# Mutations at the interface of an antibody Fv and a DUF7768 domain-containing protein

## The target surface

The binder, an antibody Fv, covered a largely helical surface of a DUF7768 domain-containing protein, where hydrophobic side chains lay among charged ones and loops formed the margins. All structures and effects on binding described here came from computation rather than experiment.

Target sequence: MKIVQIESPFSPSNGKTVEENIEYARKAVKAVLLSGFTPFASHLLYTQDGVLDDDIPSERKLGIEAGFEFYRQRRVDECWIYTENGVSSGMIAGIECALENGIPLVFASVEIQGADYHTPKVLEVISRLSDHHKKLFAVASNKPRPPSI

Starting Fv: VH: DVQLQESGPSLVKPSQTLSLTCSVTGDSTSSGSGSWIRKFPGNRLEYMGYVLFNGNTYYNPSLKSRISITRDTSKNQYYLDLNSVTTEDTATYYCANVVLEYWGQGTLVTVSA VL: DIVLTQSPATLSVTPGNSVSLSCRASQSIGRDLHWYQQKSHESPRLLIKYADELMSGIPSRFSGSGSGTDFTLSINSVETEDFGMYFCQQADELPLTFGGGTKLEIK

The predicted pose of the binder on its target:
């Protein structure tokens, strides 16, 4: 069973509140479970009351770095990107971390099963990657998928 | 800082292929990807499609059988080919980055016998 | 395709007065609506992205609001350089689509 890191917004942006982003991230978790995979959403786990306060810069950084460790240690098989509530700087950083560590990216939707690159928010993600990470993304996208996966 | 410039013929005969080039200069984030948009007489804008730096494309379904967007990574250019044109393809053609933040100056292409 | 309906088609205004331009989407697009200005013989200029995010270098007299299906571009105290065409563009799904435009003209 694949283990999937979920990337979605948390902090307010694009007219969405933290609460709206939490609800959206929970829908993404559900969508991954219904697809038969094991989701992990570090931004839902680490920002709970009594864990870390995302409004404190050092605690926000600690939570983000803890989430990145799953990519660095290759404890997740894929990075699933949910953009319906917008594209945040935290998402871009997570996507770049996944690319550095050879973790495949999947652009997904809570509303449309099997969503792909052809959403406009995917274009925003790609445009905001650094040149280095654009090149990593291009190489990863052109490789044939391995047999049996 | 990013500059896009369209080039190509201003007059094309019906049934021919309309071919345009977008040249991108400035900011390195313009890594051989971009979009094409056209504006018809009467101010109607139509999104035509994109090519990404990895070669992936999207074409507006209204143009799908006639349109091709390609790139040359070594020249920092991308291209539009629109096949089998008619007078209804007369428009000002713009290139733009994939999020439509930076646009070229536009080039008027007239399709006339 | 998502249809964007802009109204009015033409808006005549005396400089110094304030105006509002409307864009209505055929389905909910959240806040995925951008506004462009296009003056004669120029390319479109992005003014506002995501309904209300003012682009760098755009005067603060421009503002945007709305979500779902109804969006508004406001210009507080119109200046002579503001006359031209204004287009909305949805970024919710492909193909990207544009409204028919509102022409802002003097008087």
């Amino acid at each position: 069973m694949k283990i999937v890191q979920i990337e979605s917004p948390f902090s307010p942006s694009n007219g969405k509140t933290v609460e709206e982003n939490i609800e959206y991230a929970r829908k993404a978790v559900k969508a991954v479970l219904l697809s038969g995979f094991t989701p992990f959403a570090s931004h839902l786990l680490y920002t709970q009351d009594g864990v870390l306060d995302d409004d404190i810069p050092s605690e926000r950084k600690l939570g983000i770095e803890a989430g990145f460790e799953f990519y660095r240690q290759r404890r997740v098989d894929e990075c699933w990107i949910y953009t319906e509530n917008g594209v945040s700087s935290g998402m871009i950083a997570g996507i770049e971390c996944a690319l550095e560590n050879g973790i495949p990216l999947v652009f997904a939707s809570v509303e449309i099963q099997g969503a792909d690159y052809h959403t406009p928010k995917v274009l925003e993600v790609i445009s905001r990657l650094s040149d280095h990470h654009k090149k990593l993304f291009a190489v990863a996208s052109n490789k044939p998928r391995p047999p049996s996966i | 800082d990013v500059q896009l410039q369209e080039s190509g013929p201003s007059l094309v005969k019906p049934s021919q292929t309309l071919s345009l080039t977008c040249s991108v200069t400035g900011d390195s984030t313009s890594s051989g990807s971009g979009s094409w948009i056209r504006k018809f007489p009467g101010n109607r804008l139509e999104y035509m499609g994109y090519v990404l730096f990895n070669g992936n494309t999207y074409y507006n379904p209204s143009l799908k059988s006639r349109i091709s967007i390609t790139r040359d990574t070594s020249k920092n250019q991308y291209y539009l080919d629109l096949n089998s044109v008619t007078t209804e393809d007369t428009a000002t053609y713009y290139c733009a980055n994939v999020v439509l933040e930076y646009w070229g100056q536009g080039t008027l292409v007239t399709v006339s016998a | 395709d998502i249809v964007l309906t802009q109204s009015p088609a033409t808006l005549s205004v005396t400089p110094g007065n304030s105006v509002s331009l409307s864009c209505r989407a055929s389905q909910s697009i959240g806040r995925d609506l951008h506004w462009y200005q296009q003056k004669s013989h120029e390319s479109p200029r992005l003014l506002i992205k995501y309904a209300d995010e003012l682009m760098s270098g755009i005067p603060s007299r421009f503002s945007g609001s709305g979500s779902g299906t109804d969006f508004t571009l406001s210009i507080n105290s119109v200046e002579t350089e503001d006359f031209g065409m204004y287009f909305c563009q949805q970024a919710d799904e492909l193909p990207l689509t544009f409204g028919g435009g509102t022409k802002l003209e003097i008087k």

The prefixes H: and L: mark the binder's heavy and light chains, and target residues have no prefix. Numbering is sequential along each chain and follows no antibody scheme.

In the starting model, CDR-H3 rested on the helix around L123, and CDR-H2 reached from H118 across I126 to F137 and A138. CDR-L3 covered P120, while L:D32 formed a salt bridge with K121.

## Heavy-chain contacts around L123

The first mutant, H:V99T, altered a CDR-H3 valine that lay against L123, E124 and S127. Predicted affinity fell relative to the starting design. The Fv could no longer be placed on the target with confidence. Threonine has nearly the shape of valine, so the likely cost was a polar hydroxyl where a methyl group had been, close to L123.

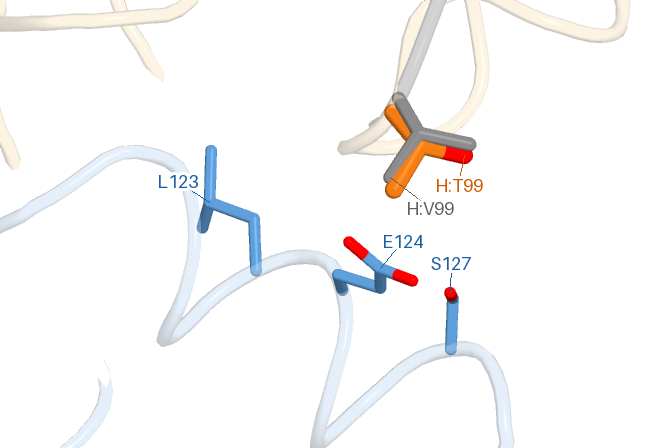
H:V99T is shown with L123, E124 and S127, with the old side chain in gray, the new one in orange and target residues in blue. The close-ups each come from a single predicted structure, whose polar contacts are dashed; the text follows the consensus of the predictions, so the two can differ.

H:Y50L replaced a CDR-H2 tyrosine that hydrogen-bonded to H118 and touched L123. The mutation was expected to leave affinity about the same, and the starting design remained the running best. Leucine kept the L123 contact without the hydrogen bond, suggesting that nonpolar packing was the more important role here.

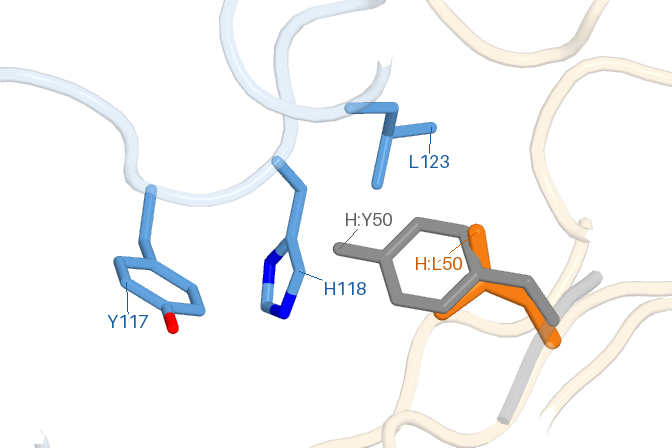
H:Y50L is shown with target residues Y117, H118 and L123.

H:V99A shortened the valine that met L123, E124 and S127. This mutant was far inferior by the score. Its model gave no reliable binding orientation. Alanine is nonpolar but lacks valine's two branches, and it probably left too little side chain to fill the space against the helix.

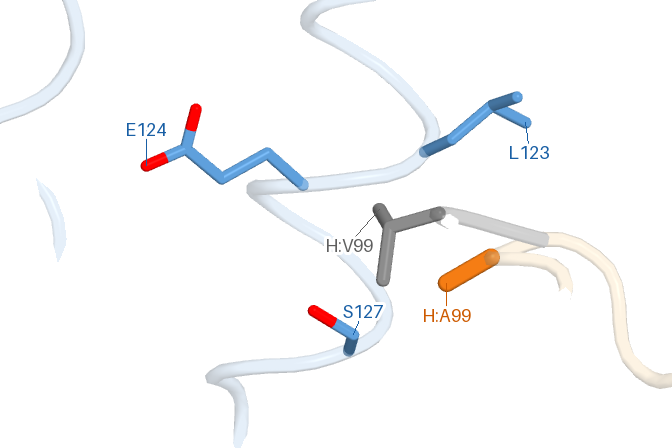
H:V99A is shown beside L123, E124 and S127 of the target.

H:Y50R put arginine in place of the tyrosine contacting H118 and L123. It was predicted to diminish binding greatly, and the tyrosine stayed. No dependable arrangement of the complex emerged. Since leucine had been tolerated, the likely difficulty was the burial of a charged group beside hydrophobic L123.

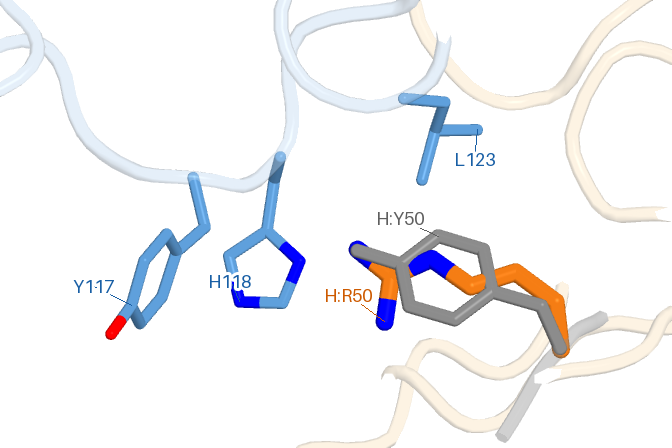
H:Y50R is laid onto the earlier design's pose, with Y117, H118 and L123.

## CDR-H1 and CDR-H2

In CDR-H1, H:S31N changed a serine that only grazed D131. Predicted affinity was essentially unchanged, and the mutation was not retained. The asparagine found no consistent partner on the target, as might be expected of a peripheral position where either small polar residue would serve.

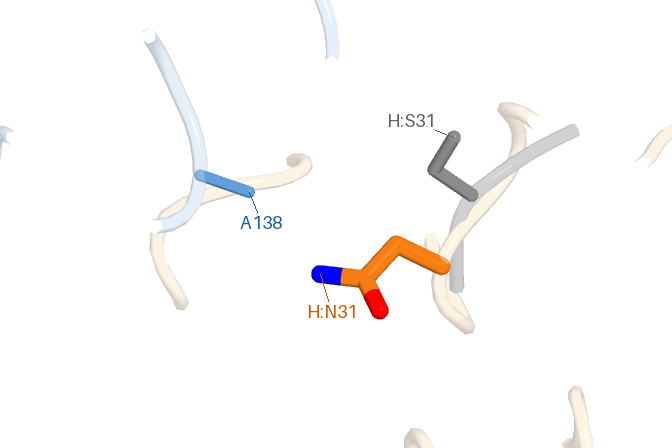
H:S31N is shown with A138, with the old binder laid onto the new pose.

H:N56D introduced a negative charge at a CDR-H2 position that had no steady contact with the target. The mutant was superior by the score and became the running best. Aspartate made no steady contact either, so direct interactions did not explain the gain. An effect on loop conformation or longer-range electrostatics was possible.

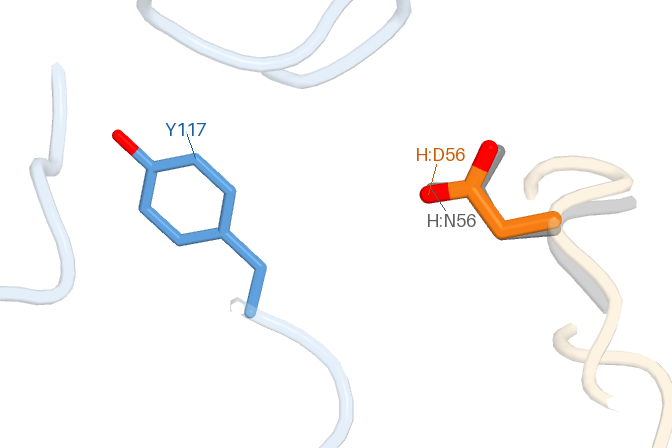
H:N56D is shown with target residue Y117.

On that background, H:F53M exchanged a CDR-H2 phenylalanine that sat against I126, K134, F137 and A138. The change was predicted to boost binding, making H:N56D + H:F53M the running best. Methionine touched the same residues, and its flexible, nonpolar chain may have fitted them more comfortably than a rigid ring.

Elsewhere, H:N54 regained a contact with F137 seen in the starting model, and H:D27 was no longer close to the like charge of D131, either of which could have helped. The hydrogen bond from H:Y50 to H118 was lost, as was a contact between L:R31 and G15.

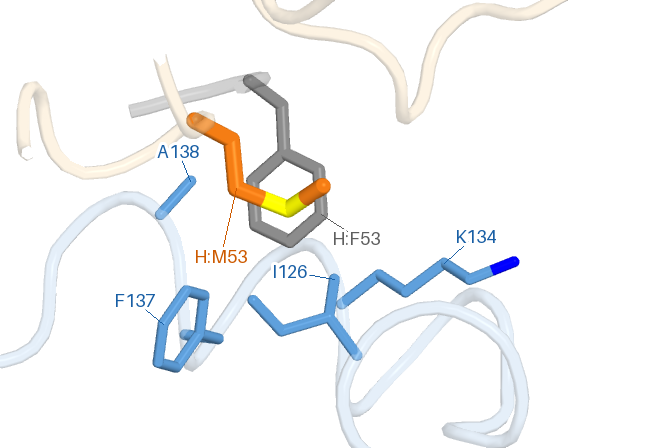
H:F53M is shown with I126, K134, F137 and A138.

H:Y58I replaced another CDR-H2 aromatic residue, a tyrosine that leaned on H118. Predicted affinity fell sharply from that of the running best. Isoleucine merely brushed D116, and the Fv shifted on the target. H:V98 and H:V99 picked up I126, and L:K49 hydrogen-bonded to the backbone of S127, but H:L52 and H:M53 lost I126 and H:T29 lost D131. The tyrosine ring therefore seemed to help hold the heavy chain in register, a role that the shorter, branched isoleucine apparently could not fill.

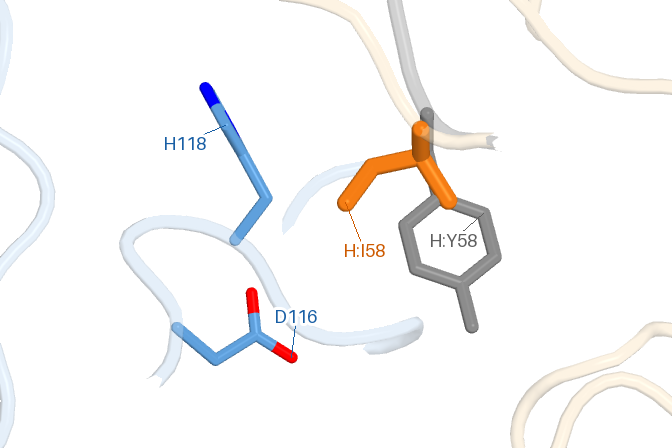
H:Y58I is shown with target residues D116 and H118.

## The hydrophobic stretch from L123 to A138

H:V99I added one carbon to the CDR-H3 valine, which contacted L123 and S127 in the running best. The two designs were about level by the score, so valine was kept. Isoleucine met the same target residues. Taken with the threonine and alanine mutants, this suggested that the position needed a branched hydrophobic side chain and that valine was already large enough.

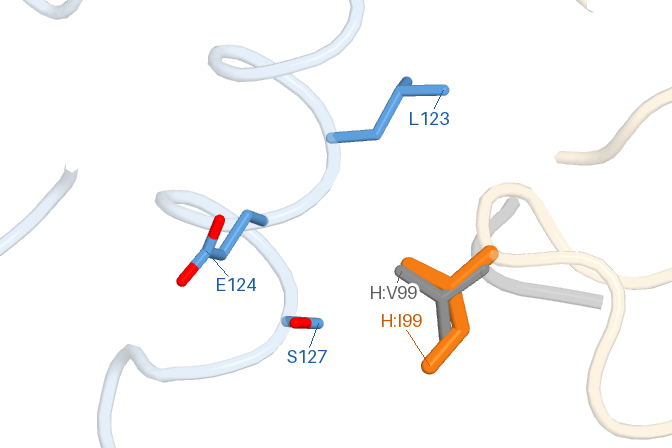
H:V99I is shown with L123, E124 and S127.

H:N54Y placed a large aromatic residue where a CDR-H2 asparagine had rested on F137. This mutation was expected to reduce affinity severely and was not carried forward. Tyrosine reached F137, A138 and P144, but neighbouring H:M53 lost its contact with F137. The ring may have crowded the methionine out of a better fit, at a cost that its own wider reach did not repay.

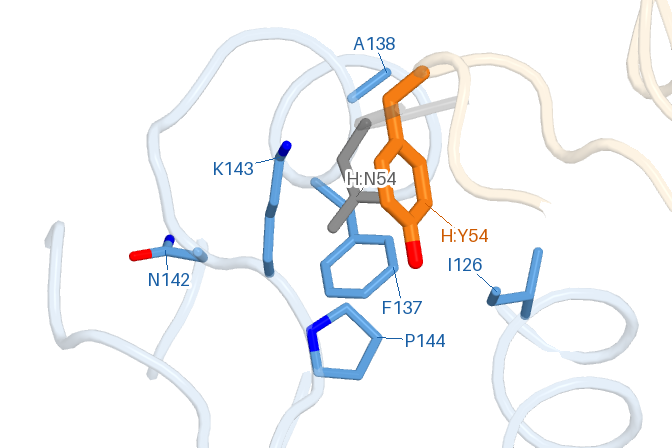
H:N54Y is shown with target residues including I126, F137, A138 and P144.

H:Y50R was next made in the H:N56D + H:F53M background, where the tyrosine touched L123 without bonding to H118. It was again far inferior by the score. The placement of the Fv was once more uncertain. With no hydrogen bond left to lose, the result strengthened the inference that arginine itself was poorly suited to the surroundings of L123.

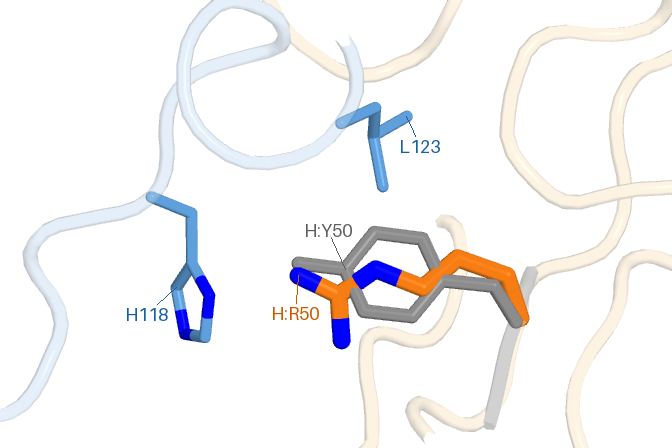
H:Y50R is superimposed on the earlier design's pose, with H118 and L123.

H:V98M lengthened a CDR-H3 valine whose target partner was L123. Predicted binding hardly moved, and the running best stood. Methionine retained L123 and extended to I126. The added contact may have been offset by the cost of ordering a more flexible side chain.

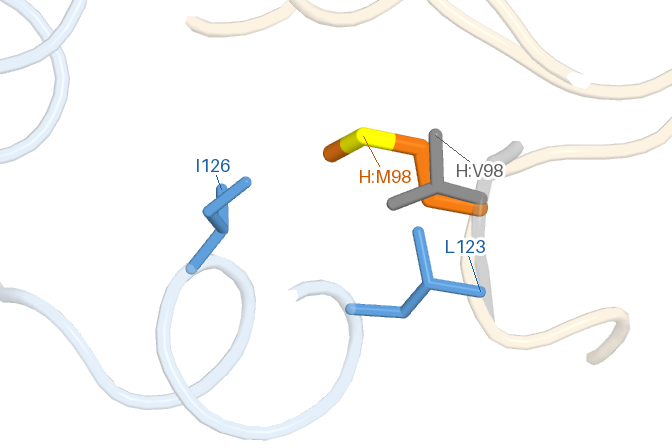
H:V98M is shown with target residues L123 and I126.

## The light-chain side of the interface

In CDR-L3, L:L94F replaced a leucine that lay along H118, T119 and P120. The mutation was predicted to diminish binding markedly, and leucine was retained. The modelled complex was too uncertain for new contacts to be assigned. Both residues are hydrophobic, so shape was the likelier cause, with the larger, flat ring perhaps unable to fit this turn of the target.

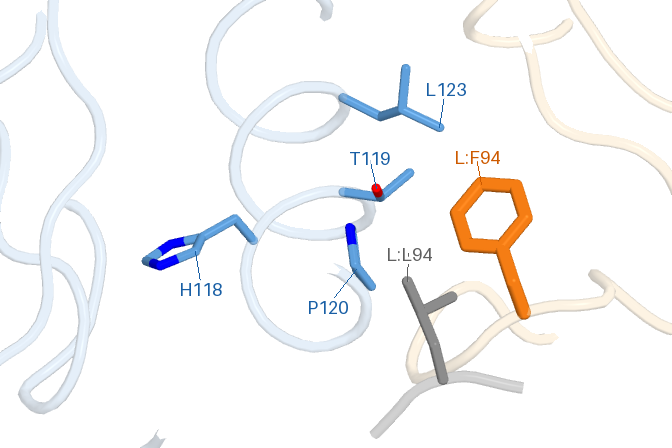
L:L94F is shown with H118, T119, P120 and L123.

L:R31Y changed a CDR-L1 arginine that had touched N14 in the starting design but had no stable target contact in the running best. Predicted affinity rose, and the mutant became the running best. Tyrosine settled against N14, while H:L52 gained a contact with V122. The ring probably offered N14 a firmer surface than the mobile arginine had, although removal of the positive charge could also have contributed.

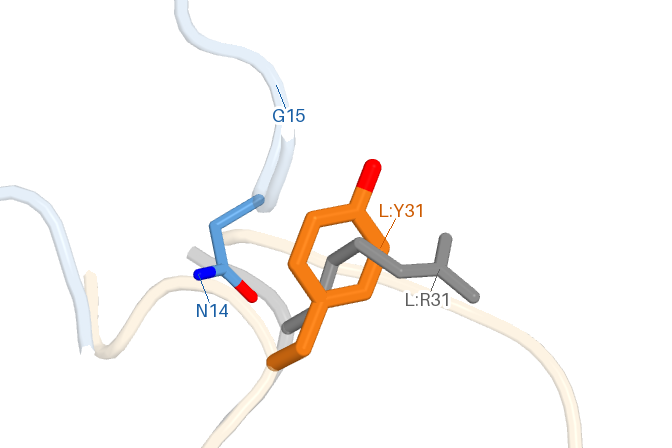
L:R31Y is shown with target residues N14 and G15.

## The interface as a whole

The best design overall was H:F53M + H:N56D + L:R31Y. It was far superior to the starting design by the score, and its interface was modelled with confidence.

Final Fv: VH: DVQLQESGPSLVKPSQTLSLTCSVTGDSTSSGSGSWIRKFPGNRLEYMGYVLMNGDTYYNPSLKSRISITRDTSKNQYYLDLNSVTTEDTATYYCANVVLEYWGQGTLVTVSA VL: DIVLTQSPATLSVTPGNSVSLSCRASQSIGYDLHWYQQKSHESPRLLIKYADELMSGIPSRFSGSGSGTDFTLSINSVETEDFGMYFCQQADELPLTFGGGTKLEIK

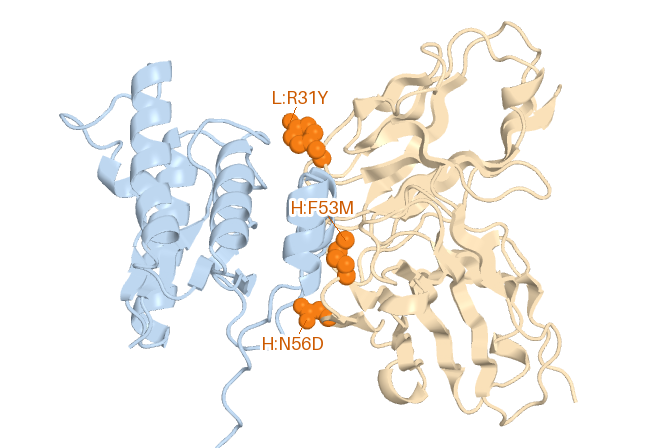
The whole final complex is shown with the target in pale blue, the binder in pale orange and the side chains of H:F53M + H:N56D + L:R31Y as orange spheres.

The predictions favored a binder that covered L123 with largely nonpolar side chains. Tyrosine or leucine served at H:50, valine or methionine at H:98, and valine or isoleucine at H:99. On the adjoining patch of I126, F137 and A138, they favored methionine over phenylalanine at H:53, flanked by H:L52 and a compact asparagine at H:54.

The segment from H118 to P120 was best matched by tyrosine at H:58 and leucine at L:94. The L:L96 contact with P120 and the L:D32 salt bridge to K121 were present in both the starting and final models, but neither was tested by mutation. At the margins, the predictions preferred tyrosine at L:31, against N14, and aspartate at H:56, for reasons the contacts did not reveal.

By the same predictions, the changes to avoid were a polar or undersized residue at H:99, arginine at H:50, isoleucine in place of the ring at H:58, and bulky aromatic residues at H:54 or L:94.